# Mutating a nanobody against a pentapeptide repeat protein

The target is a pentapeptide repeat-containing protein from Bacteroidota.

Target sequence: MFSFKFDNCIMDYCTFYGTKLDKTHFIKCSLKEVDFSEANLSSSFFTESDLTGALFSNTNLQKTNFRTATNFAIDPEFNKMKEAKFNSFQLEGLLYKYGLDVE

Starting nanobody, numbered sequentially along the chain: QVQLVETGGGLVQAGGSLRLSCAASGRTISNYAMAWFRQAPGTEREFVALIFSNGGTGYADSVKGRFVISRDNDKNMAYLQMNSLKSEDTAIYYCGALPLNRRYIIIIASQYDYWGQGTQVTVSS

All structures and outcomes here are computed predictions, and no binding was measured.

## 1. R103Y

The first mutant puts tyrosine at position 103 in the nanobody's CDR3. The original arginine lies against the target's Tyr13 and hydrogen-bonds to the backbone of Cys14 and Glu33.

This mutant ranks lower than the starting sequence, which remains the working design. The new ring only grazes the target's Tyr13 and Thr15, and the hydrogen bonds are gone. A rigid aromatic side chain is probably poorly suited to reaching these backbone groups.

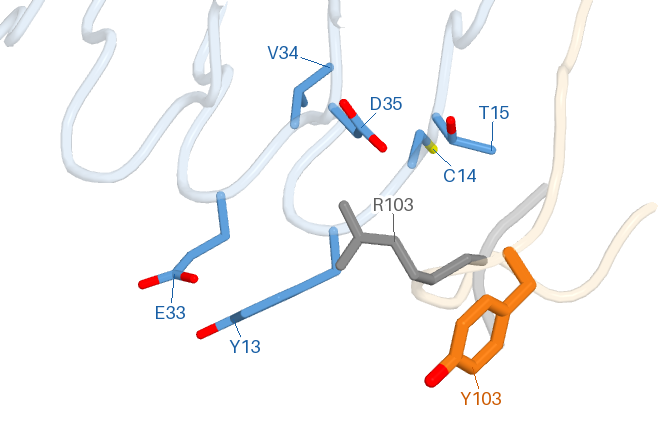
R103Y beside the target's Tyr13, Cys14, Thr15 and Glu33, with the old side chain in gray, the new one in orange and target residues in blue. The close-ups each come from a single predicted structure, whose polar contacts are dashed; the description keeps to bonds found in a majority of the models.

## 2. F52W and Y104D

The nanobody's Phe52, in CDR2, rests on the target's Cys9 and Met11. Its Tyr104, in CDR3, forms a backbone-to-backbone hydrogen bond with the target's Thr15. They become tryptophan and aspartate.

Predicted binding is much weaker, and both mutations are dropped. Yet Trp52 keeps the old contacts and adds the target's Ile10, Asp104 keeps the backbone bond, and the nanobody's Ile105 gains a contact with the target's Thr19. The contacts do not explain the loss, and either mutation could be responsible.

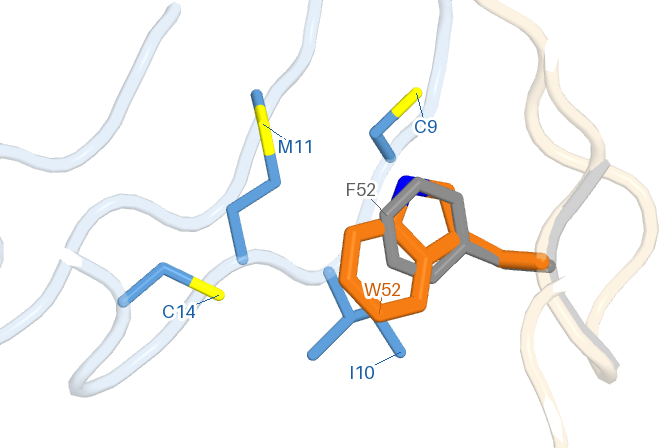
F52W with the target's Cys9, Ile10, Met11 and Cys14.

## 3. Y104W

Here the nanobody's Tyr104, whose backbone pairs with the target's Thr15, is enlarged to tryptophan.

By the model, this mutant is less likely to bind, so tyrosine stays. The backbone bond survives and the larger ring finds no new partner. Extra bulk seems to offer nothing here, though the contacts do not show why it costs something.

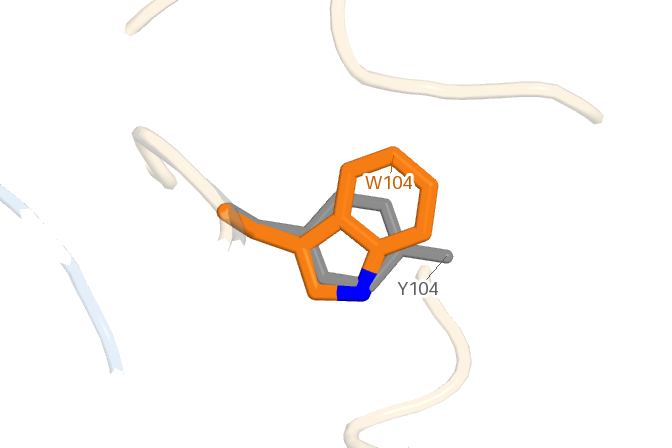
Y104W, with no target residue close enough to be drawn.

## 4. I107L

Ile107 in CDR3 sits against the target's Phe4, Phe6 and Phe16. Leucine has the same size but branches one carbon farther from the backbone.

The mutant ranks lower and is set aside. Leu107 still meets the target's Phe4 and Phe16 but loses Phe6. This suggests that the aromatic cluster is sensitive to shape as well as hydrophobicity.

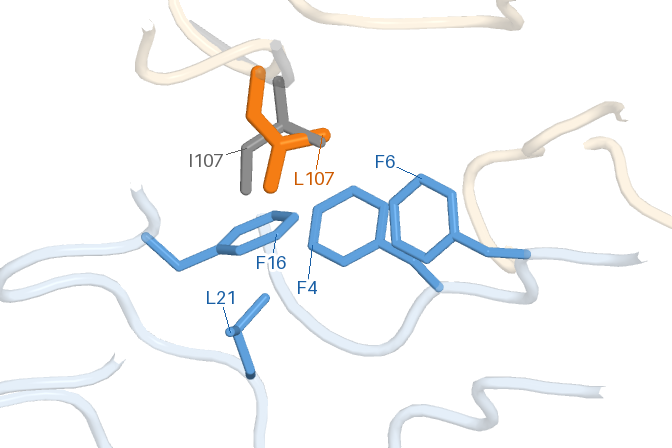
I107L among the target's Phe4, Phe6, Phe16 and Leu21.

## 5. F52R and Y104D

Arginine replaces the nanobody's Phe52, which covers the target's Cys9 and Met11. Aspartate again replaces Tyr104, the backbone partner of the target's Thr15.

This pair ranks far lower and is discarded. The model cannot place the nanobody reliably, so there are no new contacts to interpret. A charge on a nonpolar patch is plausibly costly, but Asp104 is common to this mutant and mutant 2 and could contribute to both losses.

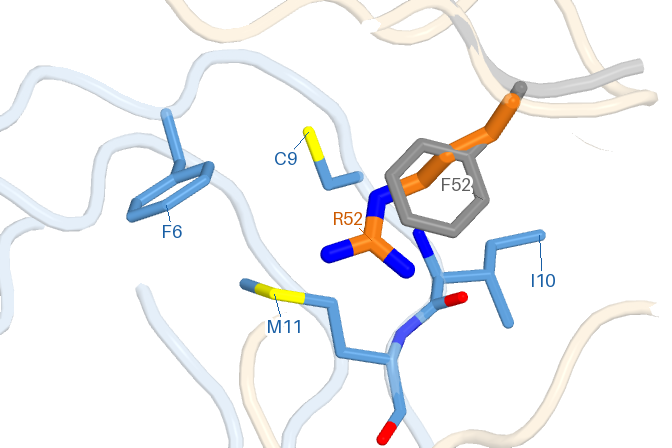
F52R laid onto the earlier design's pose, near the target's Phe6, Cys9, Ile10 and Met11.

## 6. G58L

Gly58 in CDR2 makes only glancing contact with the target's Lys5, Phe6 and Cys9. This mutant gives it a leucine side chain.

The model finds binding much less likely, and glycine is retained. No dependable binding arrangement emerges. The flanking nanobody residues, Thr57 and Tyr59, normally pair backbone to backbone with a target strand at Asp7 and Lys5, so a bulky side chain between them probably pushes the chains apart.

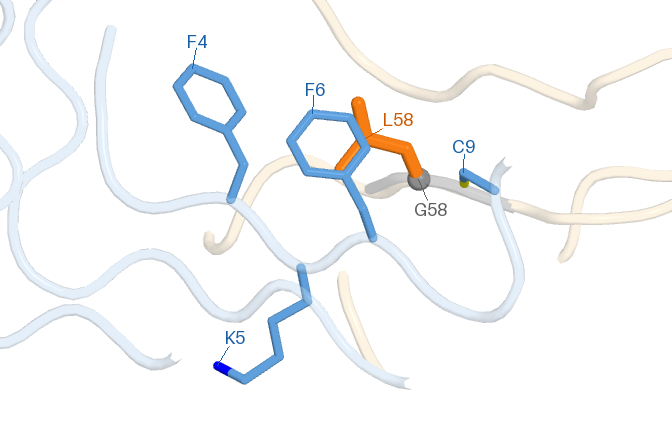
G58L laid onto the earlier design's pose, beside the target's Phe4, Lys5, Phe6 and Cys9.

## 7. G58M and Y104L

The nanobody's Gly58, lying close to the target's Lys5, Phe6 and Cys9, now becomes methionine. Tyr104, bonded through its backbone to the target's Thr15, becomes leucine.

Predicted binding is again far weaker, and neither mutation is kept. The nanobody's position on the target is uncertain. Crowding at 58 would fit the previous result, but this pair cannot tell us what Leu104 does alone.

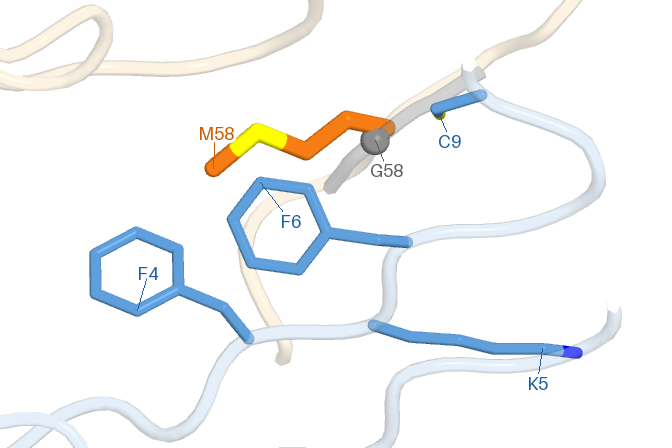
G58M with the target's Phe4, Lys5, Phe6 and Cys9.

## 8. Y59E

Tyr59 in CDR2 shares a backbone hydrogen bond with the target's Lys5. The mutation exchanges its ring for a negatively charged glutamate.

The mutant ranks higher and becomes the working design. Glu59 makes the same backbone bond, so the contacts alone do not account for the gain. Attraction to the positively charged Lys5 is a reasonable guess, although no salt bridge is seen.

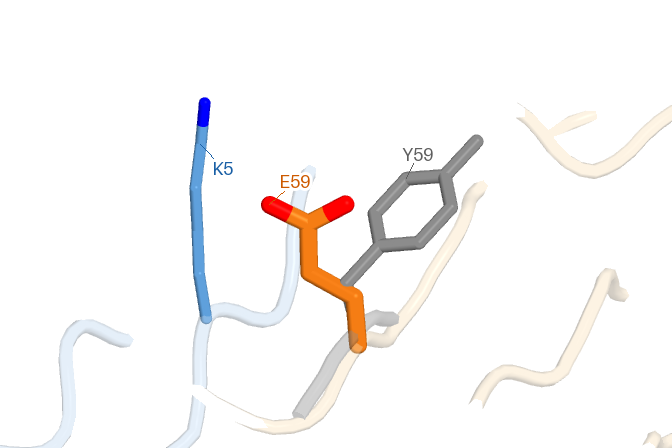
Y59E next to the target's Lys5.

## 9. E59V and R103M

Valine replaces the newly adopted Glu59, opposite the target's Lys5. Methionine replaces Arg103, which in the working design leans on the target's Tyr13 and hydrogen-bonds to the backbone of Tyr13, Cys14 and Glu33.

The result ranks far lower, so Glu59 and Arg103 stay. Val59 preserves the backbone pairing, but Met103 merely brushes the target's Tyr13, Cys14 and Thr15. Losing the hydrogen bonds at 103 is a likely cause, though removing the charge at 59 may also matter.

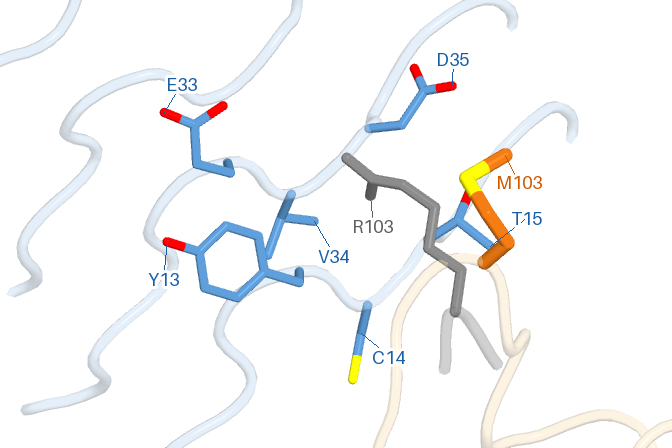
R103M near the target's Tyr13, Cys14, Thr15 and Glu33.

## 10. Y104V

The nanobody's Tyr104, still paired through its backbone with the target's Thr15, shrinks to valine.

Predicted binding is stronger, and Y104V joins Y59E in the working design. The backbone bond is unchanged, and no new contact explains the improvement. Valine branches close to the backbone and favors an extended chain, so it may steady this pairing better than tyrosine or tryptophan does.

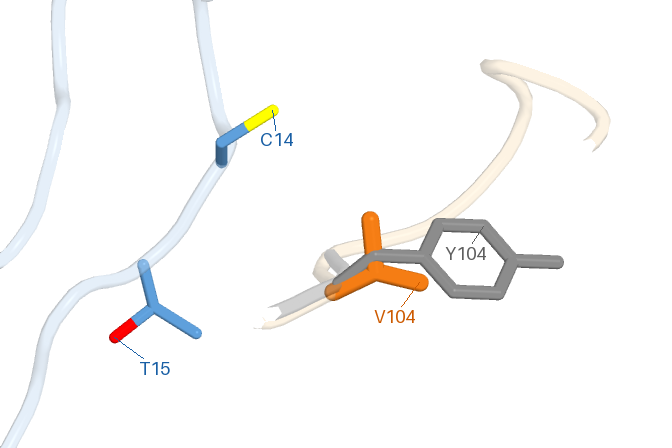
Y104V beside the target's Cys14 and Thr15.

## 11. R103Y and I107Y

Two CDR3 residues become tyrosine. Arg103 contacts the target's Tyr13 and the backbone of Cys14 and Glu33, while Ile107 nestles against the target's Phe4, Phe6 and Phe16.

This mutant is much less likely to bind, by the model, and is dropped. The prediction settles on no trustworthy complex. R103Y already ranked lower alone, and Tyr107 may add to the problem by crowding a site where even leucine fared worse than isoleucine.

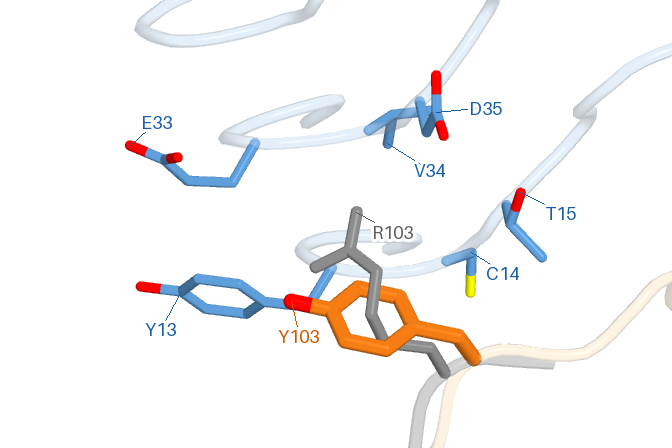
R103Y with the target's Tyr13, Cys14, Thr15 and Glu33.

## 12. G58M

Methionine is now tried alone at the nanobody's Gly58, which skims the target's Lys5, Phe6 and Cys9.

It ranks far lower, leaving the working design unchanged. Once more the model cannot position the nanobody with confidence. Since both branched leucine and flexible methionine have this effect, space is probably the limit. G58M could also have been enough to cause the loss in mutant 7.

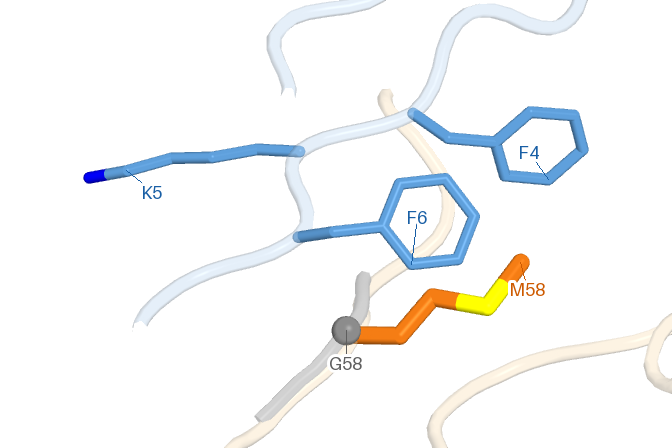
G58M beside the target's Phe4, Lys5 and Phe6.

## 13. N101G

Asn101 in CDR3 has no consistent contact with the target. Changing it to glycine removes its side chain.

The ranking is about the same, and the mutation is not adopted. Gly101 lightly touches the target's Asp12 and Tyr13, while the nanobody's Arg103 loses its bond to the backbone of the target's Cys14. Neither the asparagine nor that particular bond appears essential.

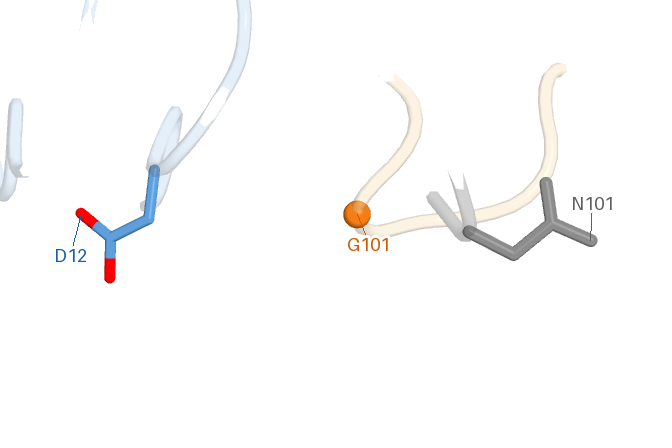
N101G near the target's Asp12, with the old binder laid onto the new pose.

## 14. F52Y and T57S

In CDR2, Phe52 now contacts the target's Cys9, Ile10 and Met11, and Thr57 pairs backbone to backbone with the target's Asp7. The first gains a hydroxyl group and the second loses a methyl group.

Predicted binding hardly changes, so the working design stands. Tyr52 and Ser57 keep those contacts. Elsewhere, the nanobody's Asn101 meets the target's Tyr13, and Arg103 loses its bond to the target's Cys14. The pair is probably tolerated because the ring and the backbone pairing both survive.

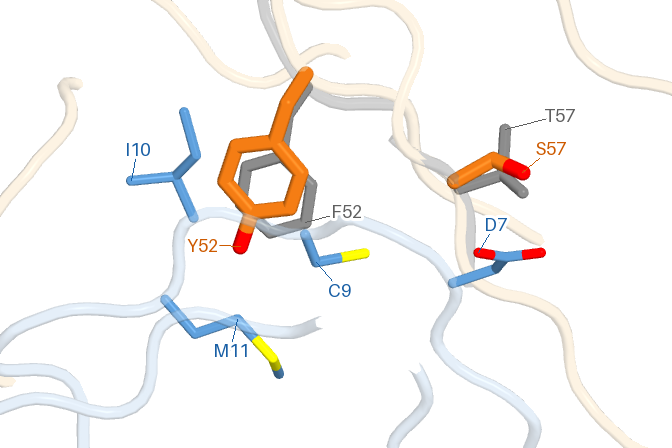
F52Y and T57S with the target's Asp7, Cys9, Ile10 and Met11.

## 15. I105N and I106V

Ile105 in CDR3 rests against the target's Thr15, and neighboring Ile106 touches the target's Phe6, Met11 and Phe16. They become asparagine and valine, respectively.

This mutant ranks higher, and both mutations enter the working design. Asn105 contacts the target's Thr15 and Phe16 and adds a hydrogen bond to Thr19. Val106 gives up Met11 but stays on Phe6 and Phe16. An amide may suit the nearby threonines while valine preserves the aromatic packing, but neither mutation is tested alone, so the gain belongs to the pair.

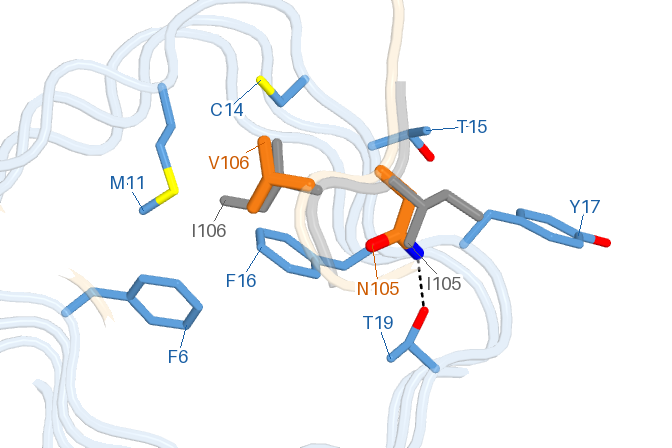
I105N and I106V with the target's Phe6, Met11, Thr15, Phe16 and Thr19.

## 16. F52S and G56N

Serine replaces the nanobody's Phe52 over the target's Cys9 and Met11. Asparagine replaces Gly56, also in CDR2, which only just reaches the target's Asp7, Asn8 and Cys9.

Predicted binding is far weaker, and the pair is not carried forward. Ser52 makes no lasting contact. Asn56 lies against the target's Asn8 and bonds to its backbone, while Asn105 gains a bond to the backbone of the target's Thr15. However, the nanobody's Asn54 loses its hold on the target's Asn8 and Ile10, and Arg103 loses its bond to the target's Tyr13. Uncovering the nonpolar patch probably hurts, though Asn56 may also displace Asn54.

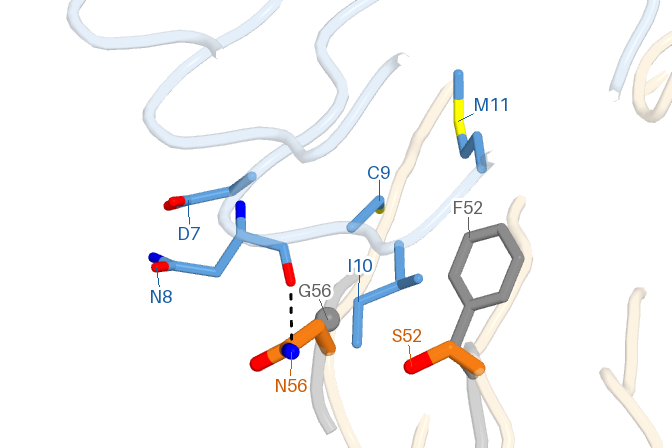
F52S and G56N along the target's Asp7, Asn8, Cys9, Ile10 and Met11.

## 17. R103T

The nanobody's Arg103 now touches the target's Tyr13 and Thr15 and hydrogen-bonds to the backbone of Tyr13, Cys14 and Glu33. This mutant substitutes the much shorter threonine.

The two designs rank about equally, and arginine is retained. Thr103 keeps the bond to the target's Tyr13 and the contact with Thr15, while the nanobody's Asn54 loses touch with the target's Ile10. Compared with tyrosine and methionine, this suggests that reaching the backbone with a hydrogen bond matters more than length or positive charge.

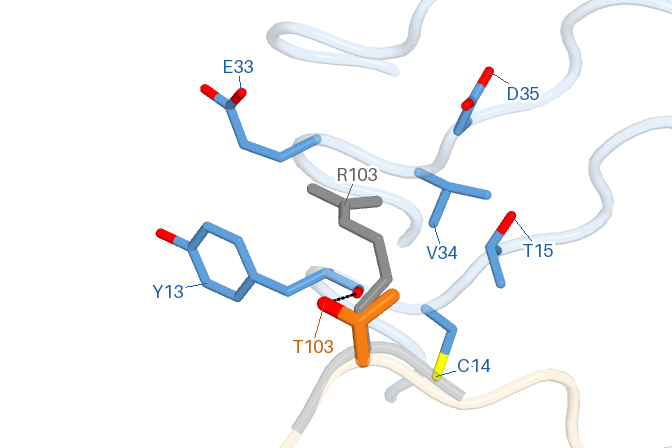
R103T near the target's Tyr13, Cys14, Thr15 and Glu33.

## The final design

The best design is mutant 15, which carries Y59E, Y104V, I105N and I106V. It ranks far higher than the starting nanobody, and the model is confident of its interface.

Final sequence: QVQLVETGGGLVQAGGSLRLSCAASGRTISNYAMAWFRQAPGTEREFVALIFSNGGTGEADSVKGRFVISRDNDKNMAYLQMNSLKSEDTAIYYCGALPLNRRVNVIIASQYDYWGQGTQVTVSS

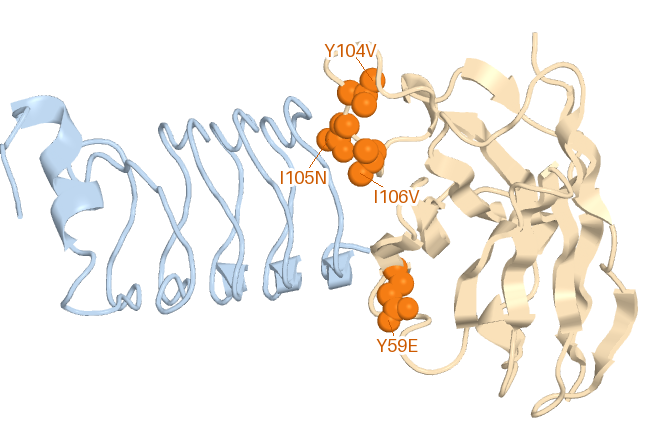
The whole final complex, with the target in pale blue, the nanobody in pale orange and side chains that differ from the start as orange spheres.

## What the predictions favor

The predictions favor backbone pairing at two places. Nanobody residues 57, 59 and 61 run along the target's Asp7, Lys5 and Ser3, and residue 104 pairs with the target's Thr15. Glycine at 58 seems to allow the close approach, so avoid large side chains there. Glutamate at 59 and valine at 104 are each preferred to tyrosine, while tryptophan at 104 is disfavored.

The target's Phe4, Phe6 and Phe16 call for well-fitted hydrophobic partners. The nanobody supplies Val106 and Ile107, supported by Phe47 and Ala60 in the framework and Leu50 in CDR2. Keep isoleucine at 107, where even leucine ranks lower. Over the target's Cys9 and Met11, phenylalanine or tyrosine at nanobody position 52 appears suitable. Mutants with tryptophan, arginine or serine there rank far lower, though each carries a second mutation.

Around these patches, the predictions favor polar side chains that reach a partner. The nanobody's Asn54 bonds to the backbone of the target's Asn8, and Asn105, favored together with Val106, bonds to the target's Thr19. At 103, use arginine or threonine, which can hydrogen-bond to the target's backbone around Tyr13, and avoid side chains that give up that link.